Biochemist: A tyrosine sits on a loop of our target, Shufflon protein B from Streptomyces, among glycines and prolines.

The target sequence is: MRVVESSEVTIPPAAGGYPGRAVAVAECPAGETRTGGGAVVTAGNSYADRYHLTASAPISGERWWAFATNSDPSNAGTLKAYAICAKVVKNPTLTTP

The starting nanobody is: QVQLVETGGGLVQAGGSLRLSCAASGSTSSINIMGWFRQAPGKEREFVATIYVRFGITYYADSVKGRFTISRDNGKNMVYLQMHSLKPEDTAIYYCAARRGLSFNPGLEFDYWGQGTQVTVSS

Predicted complex (target, then binder):
Amino acid sequence: MRVVESSEVTIPPAAGGYPGRAVAVAECPAGETRTGGGAVVTAGNSYADRYHLTASAPISGERWWAFATNSDPSNAGTLKAYAICAKVVKNPTLTTP
Amino acid sequence: QVQLVETGGGLVQAGGSLRLSCAASGSTSSINIMGWFRQAPGKEREFVATIYVRFGITYYADSVKGRFTISRDNGKNMVYLQMHSLKPEDTAIYYCAARRGLSFNPGLEFDYWGQGTQVTVSS
């Protein structure tokens, strides 16, 4: 098993009366199955309660996606998604080390 | 390059409905966000609605929430704006816009813009 992380995505400051928004997606390599995932939101200042992870879930294509919002008027945050990937053996054979 | 073409504008009575369409062509595989903006005469262009086209996550301006619905048909590279309960205040040129990035707020520049379609709501 391994953990694959997305690129870091900026969650922009709020503007025009609306929160900033961002999506991050982590994708398992070809030949591996997504078995789980997660996400992290990192605040851009000490007001962490202005930054919200609002979705973290599987999607098709062996991927994990995350969605976050930011109501801070001045500072950006960041979002990463993680996919937990495993190579699944289709017809396993008994073997010894 | 991406080109956006709006259709479906026109004249409609207050309380009526109208459906706008936006067709995207060109290098569309990198487009993550599409949306609608509008500009009434003498006013600044304002945000109406956006959708994360691969995920179906939508956002609406407060002034249209509950009356307008943005939707997509990714098989045809189409985004729609279904407008109900139209008011004279909804009269504007409606622009389709598209963005490659995964981040959004109304203050972020969109990468591509359509030429616009006129919507006129009479009393």
């Amino acid at each position: 098993m391994r953990v694959v992380e997305s690129s870091e995505v900026t969650i922009p400051p709020a503007a025009g009366g609306y929160p900033g928004r961002a999506v991050a997606v982590a994708e398992c390599p070809a030949g591996e199955t997504r078995t789980g995932g997660g996400a992290v939101v990192t605040a851009g200042n000490s007001y962490a309660d202005r930054y919200h992870l609002t979705a973290s879930a599987p999607i098709s294509g062996e991927r994990w996606w995350a969605f976050a919002t930011n109501s801070d008027p001045s500072n950006a945050g960041t979002l990463k998604a993680y996919a937990i990937c495993a190579k699944v053996v289709k017809n396993p054979t008994l073997t010894t080390p | 390059q991406v080109q956006l073409v709006e259709t479906g504008g026109g004249l409609v009575q207050a309380g009526g409905s109208l459906r706008l369409s936006c067709a995207a062509s060109g290098s569309t595989s990198s487009i993550n966000i599409m949306g609608w903006f509008r500009q009434a005469p003498g006013k600044e262009r304002e945000f109406v609605a956006t959708i994360y086209v691969r995920f179906g996550i939508t956002y609406y301006a407060d002034s249209v929430k509950g009356r307008f619905t943005i939707s997509r048909d990714n098989g045809k590279n189409m985004v729609y704006l279904q407008m109900h309960s139209l008011k004279p205040e909804d009269t504007a040129i409606y622009y389709c816009a598209a963005r490659r990035g995964l981040s959004f707020n109304p203050g972020l520049e969109f990468d591509y813009w359509g030429q616009g379609t006129q919507v006129t709501v009479s009393s």

How do they meet?

Structural biologist: That tyrosine, target Y18, touches the binder's framework F47 and CDR3 P106. CDR3 also pairs backbone to backbone with target R21 and V23, while CDR2 covers a hydrophobic patch that includes target V23, W65 and F67. Numbering is sequential along each chain, with no antibody scheme. All structures and outcomes here are computed, and none is measured.

Biochemist: With that design as the template, what does L102I in CDR3 do?

Structural biologist: It is predicted to bind far worse. Binder L102 rests against target V9 and forms a backbone hydrogen bond with V23. The mutant cannot be placed reliably, so its contacts offer no explanation.

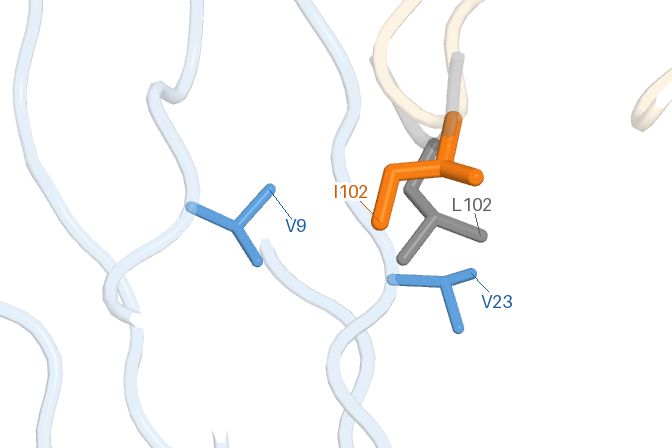
L102I beside target V9 and V23, with the old side chain gray, the new one orange and target residues blue. Dashes in these pictures mark polar contacts in a single prediction; some don't hold up in repeat predictions, and the text doesn't count them.

Biochemist: What about Y52D in CDR2?

Structural biologist: That ranks lower. The tyrosine lies against target V23 and F67, whereas aspartate only grazes V23. Binder F47 gains a backbone hydrogen bond to target Y18, but a short, charged side chain probably suits the hydrophobic patch poorly.

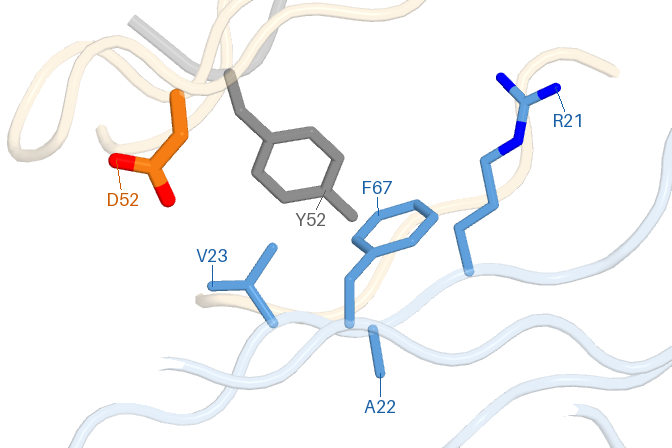
Y52D with target R21, A22, V23 and F67.

Biochemist: And P106G in CDR3?

Structural biologist: The modelled interface deteriorates. Proline contacts target Y18, and glycine may sacrifice both packing and loop stiffness, though the mutant's placement is uncertain.

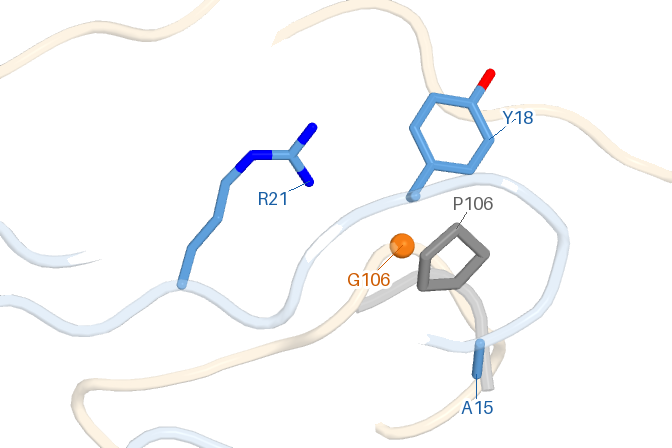
P106G with target A15, Y18 and R21.

Biochemist: How does G107N fare next door?

Structural biologist: It ranks far higher and becomes the template. Glycine hardly reaches target A15, while asparagine settles against it, as does binder N105. Binder D62 now packs against target Y18, and binder Y59 hydrogen-bonds to the target's P19 backbone, suggesting a closer fit around that whole loop.

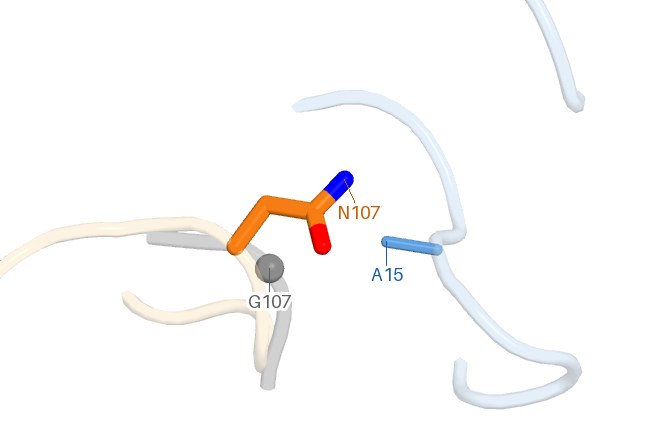
G107N beside target A15.

Biochemist: What happens with Y52Q and I57D together in CDR2?

Structural biologist: This mutant is predicted to bind far worse, and has no dependable pose. In the template, Y52 hydrogen-bonds to the target's R21 backbone and covers V23 and F67, while binder I57 covers target W65 and F67. Polar replacements plausibly fit badly there.

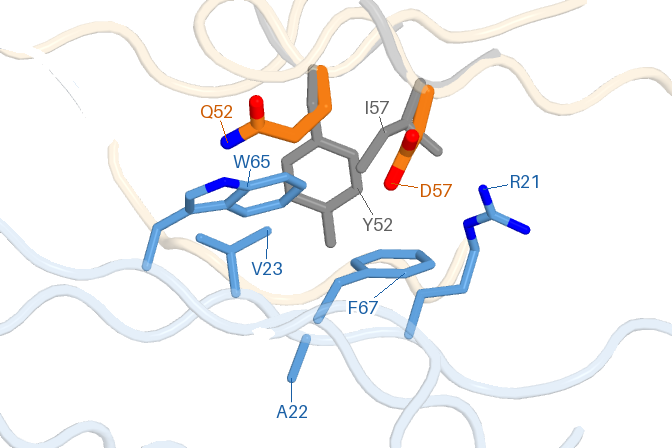
Y52Q and I57D laid onto the template's pose, with target R21, V23, W65 and F67.

Biochemist: And Y52F with N105T in CDR3?

Structural biologist: The pair ranks far lower. Phenylalanine keeps the packing but lacks the hydroxyl to bond with target R21. Binder N105 packs against target P12 and A15 and bonds to the P13 backbone, whereas threonine merely brushes that loop. Either loss could matter.

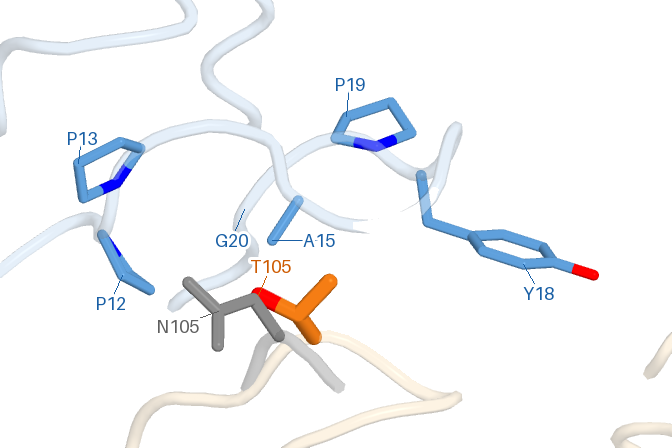
N105T with target P12, P13, A15, Y18, P19 and G20.

Biochemist: What does F104Y do in CDR3?

Structural biologist: The modelled interface deteriorates sharply. Tyrosine keeps the backbone bond to target R21 and adds packing there. However, binder Y59 loses its bond to target P19, and binder D62 and P106 stop packing against target Y18 and A15, respectively. The hydroxyl may unsettle the fit around the loop.

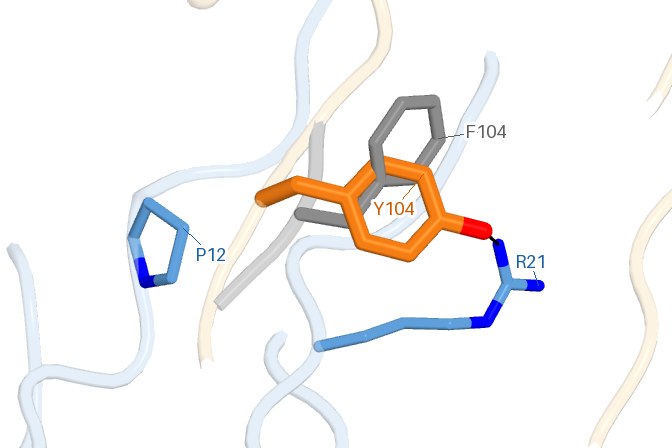
F104Y beside target P12 and R21.

Biochemist: How about Y59Q in CDR2 with P106K?

Structural biologist: That is predicted to bind far worse. Binder Y59 contacts target Y18, P19 and R21, but glutamine meets F67 instead, and binder Y52 and I57 lose that ring. Lysine keeps target Y18 but loses A15. CDR2 seems to shift, though neither swap is isolated.

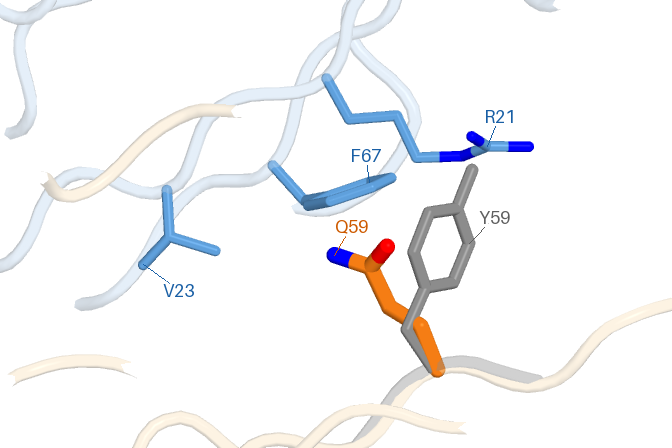
Y59Q with target R21, V23 and F67, the old binder laid onto the new pose.

Biochemist: And T58D in CDR2?

Structural biologist: It ranks about the same, so the template stays. Threonine has a backbone hydrogen bond to target R21, which aspartate scarcely touches. Binder Y59 also loses its bond to target P19, so neither bond appears essential.

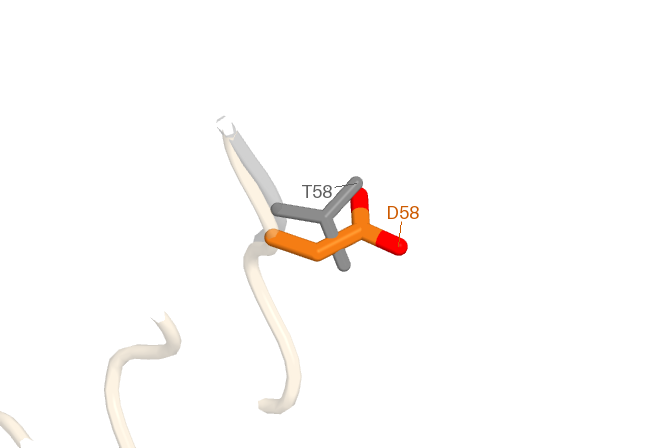
T58D, with no target residue close enough to draw.

Biochemist: What comes of L102V?

Structural biologist: Predicted binding is far worse. Valine still reaches target V9 but loses both packing and the backbone bond at V23, and binder contacts with target Y18 and P19 also fall away. It may be too short, or branch too near the backbone.

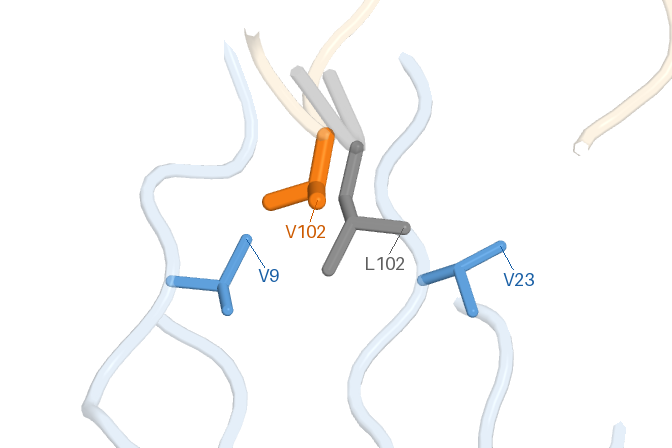
L102V beside target V9 and V23.

Biochemist: And I57P combined with L102I?

Structural biologist: This mutant ranks far lower. Proline retains target W65 and F67, while isoleucine keeps V9 and the backbone bond but loses packing against V23. Proline's share is unclear, but the single swaps at binder position 102 also suggest that leucine's shape matters beyond its hydrophobicity.

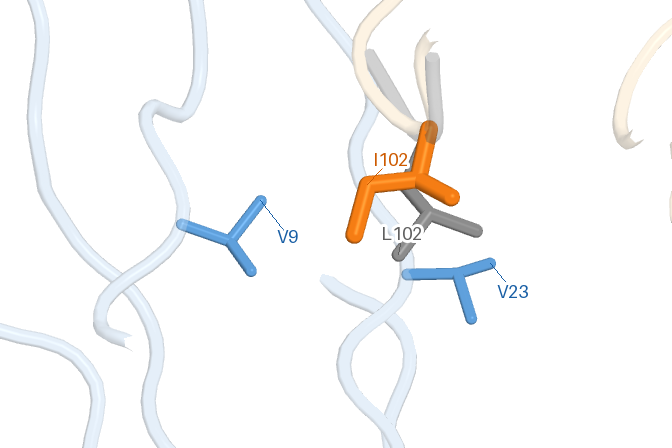
L102I beside target V9 and V23.

Biochemist: What about S103N and P106Y, both in CDR3?

Structural biologist: The modelled interface deteriorates greatly. Asparagine keeps serine's bond to the target's T10 backbone and its contact with P12, adding V9 and A22. Tyrosine keeps target Y18 but loses A15, and binder Y52 leaves target F67. The extra bulk may disturb the wider fit.

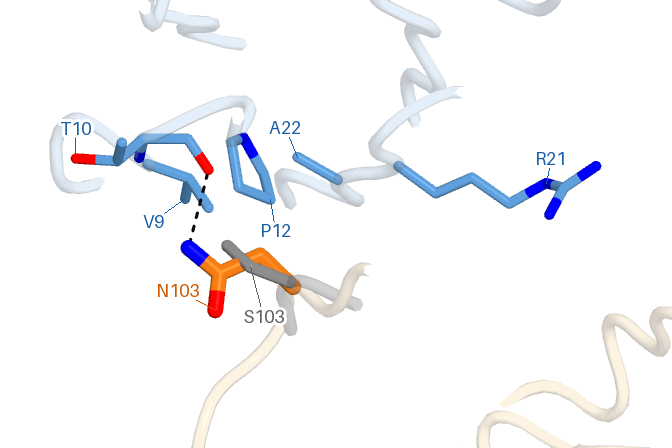
S103N with target V9, T10, P12, R21 and A22.

Biochemist: How does Y59L with P106V compare?

Structural biologist: It ranks far lower. Leucine trades tyrosine's contacts for target F67, and valine holds Y18 without A15. Binder Y52 loses target F67, and binder F55 loses target V23 and W65. Again CDR2 seems displaced, and either swap could be responsible.

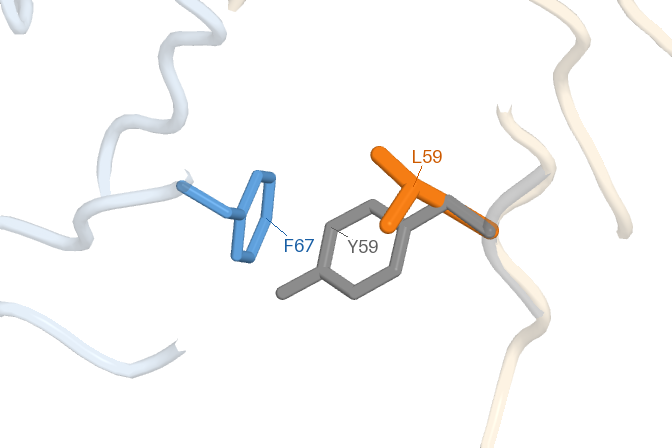
Y59L beside target F67, the old binder laid onto the new pose.

Biochemist: And R54E in CDR2 with F104I?

Structural biologist: The pair is predicted to bind worse. Binder R54 has no stable partner on the target, whereas glutamate forms a salt bridge with target R63. Isoleucine keeps the backbone bond to target R21 and adds packing there. As with F104Y, contacts with target Y18 and P19 are lost elsewhere, perhaps offsetting the bridge.

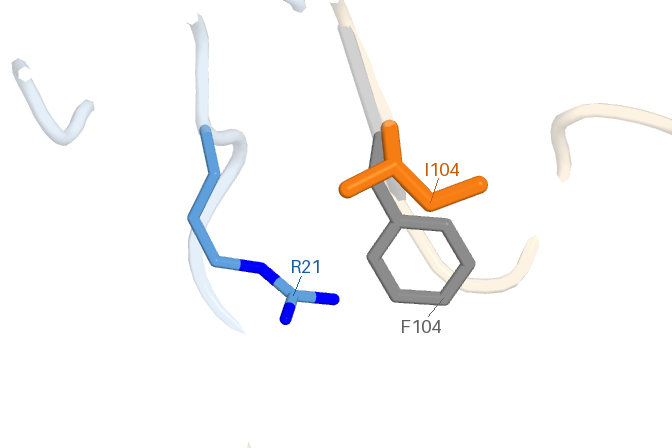
F104I beside target R21.

Biochemist: What do Y52R and Y59F do together?

Structural biologist: They rank far lower. The template's tyrosines provide packing and bond to the target backbone at R21 and P19. Arginine may be unwelcome on the hydrophobic patch, but the pose is too uncertain to tell.

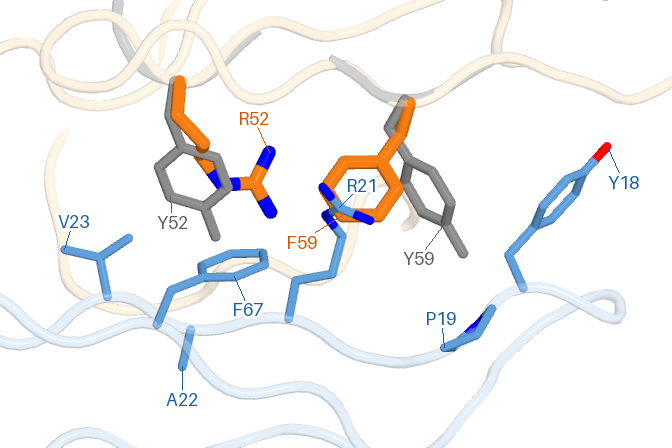
Y52R and Y59F laid onto the template's pose, with target Y18, P19, R21, V23 and F67.

Biochemist: And R54K with Y59G?

Structural biologist: The modelled interface improves, and this becomes the template. Lysine, like arginine, makes no lasting target contact. Glycine gives up the bond to target P19 and only skims Y18 and R21. Binder D62 loses target Y18 and binder P106 loses target A15, but binder F104 now packs against target Y18. Removing the large ring may permit that arrangement, though the contacts don't fully explain the gain, and neither swap earns credit alone.

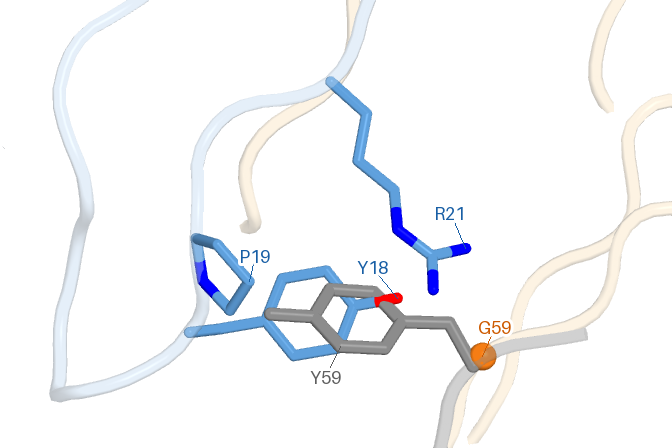
Y59G with target Y18, P19 and R21.

Biochemist: Which design is best overall?

Structural biologist: The one carrying R54K, Y59G and G107N, which ranks far higher than the start and has a confidently predicted interface.

Its sequence is: QVQLVETGGGLVQAGGSLRLSCAASGSTSSINIMGWFRQAPGKEREFVATIYVKFGITGYADSVKGRFTISRDNGKNMVYLQMHSLKPEDTAIYYCAARRGLSFNPNLEFDYWGQGTQVTVSS

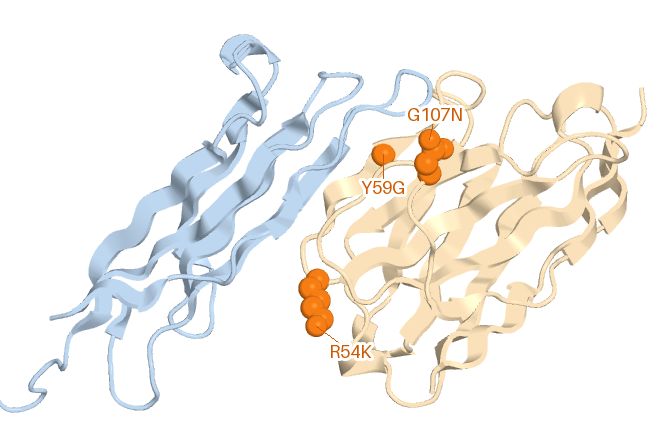
The final complex, with the target pale blue, the binder pale orange and side chains that differ from the start as orange spheres.

Biochemist: So what does this target want from a binder?

Structural biologist: The predictions favor a CDR3 that pairs with the target's strand at R21 and V23, using leucine at binder position 102 and phenylalanine at 104. Small polar side chains, binder S103 and N105, bond to the target backbone at T10 and P13. Binder F47, F104 and P106 meet target Y18, and binder L108 meets target P12. The clearest single gain is asparagine at binder position 107, against target A15.

In CDR2, they favor aromatic or hydrophobic side chains, Y52, F55 and I57, over the target's V23, V25, I59, W65 and F67. Binder position 59 can be glycine, at least alongside K54.

They disfavor beta-branched residues at binder position 102, aspartate at 52, tyrosine at 104 and glycine at 106. Every other mutant that replaces Y52, F104 or P106 also ranks lower, though each carries a second swap. An added contact, even a salt bridge, does not ensure better predicted binding.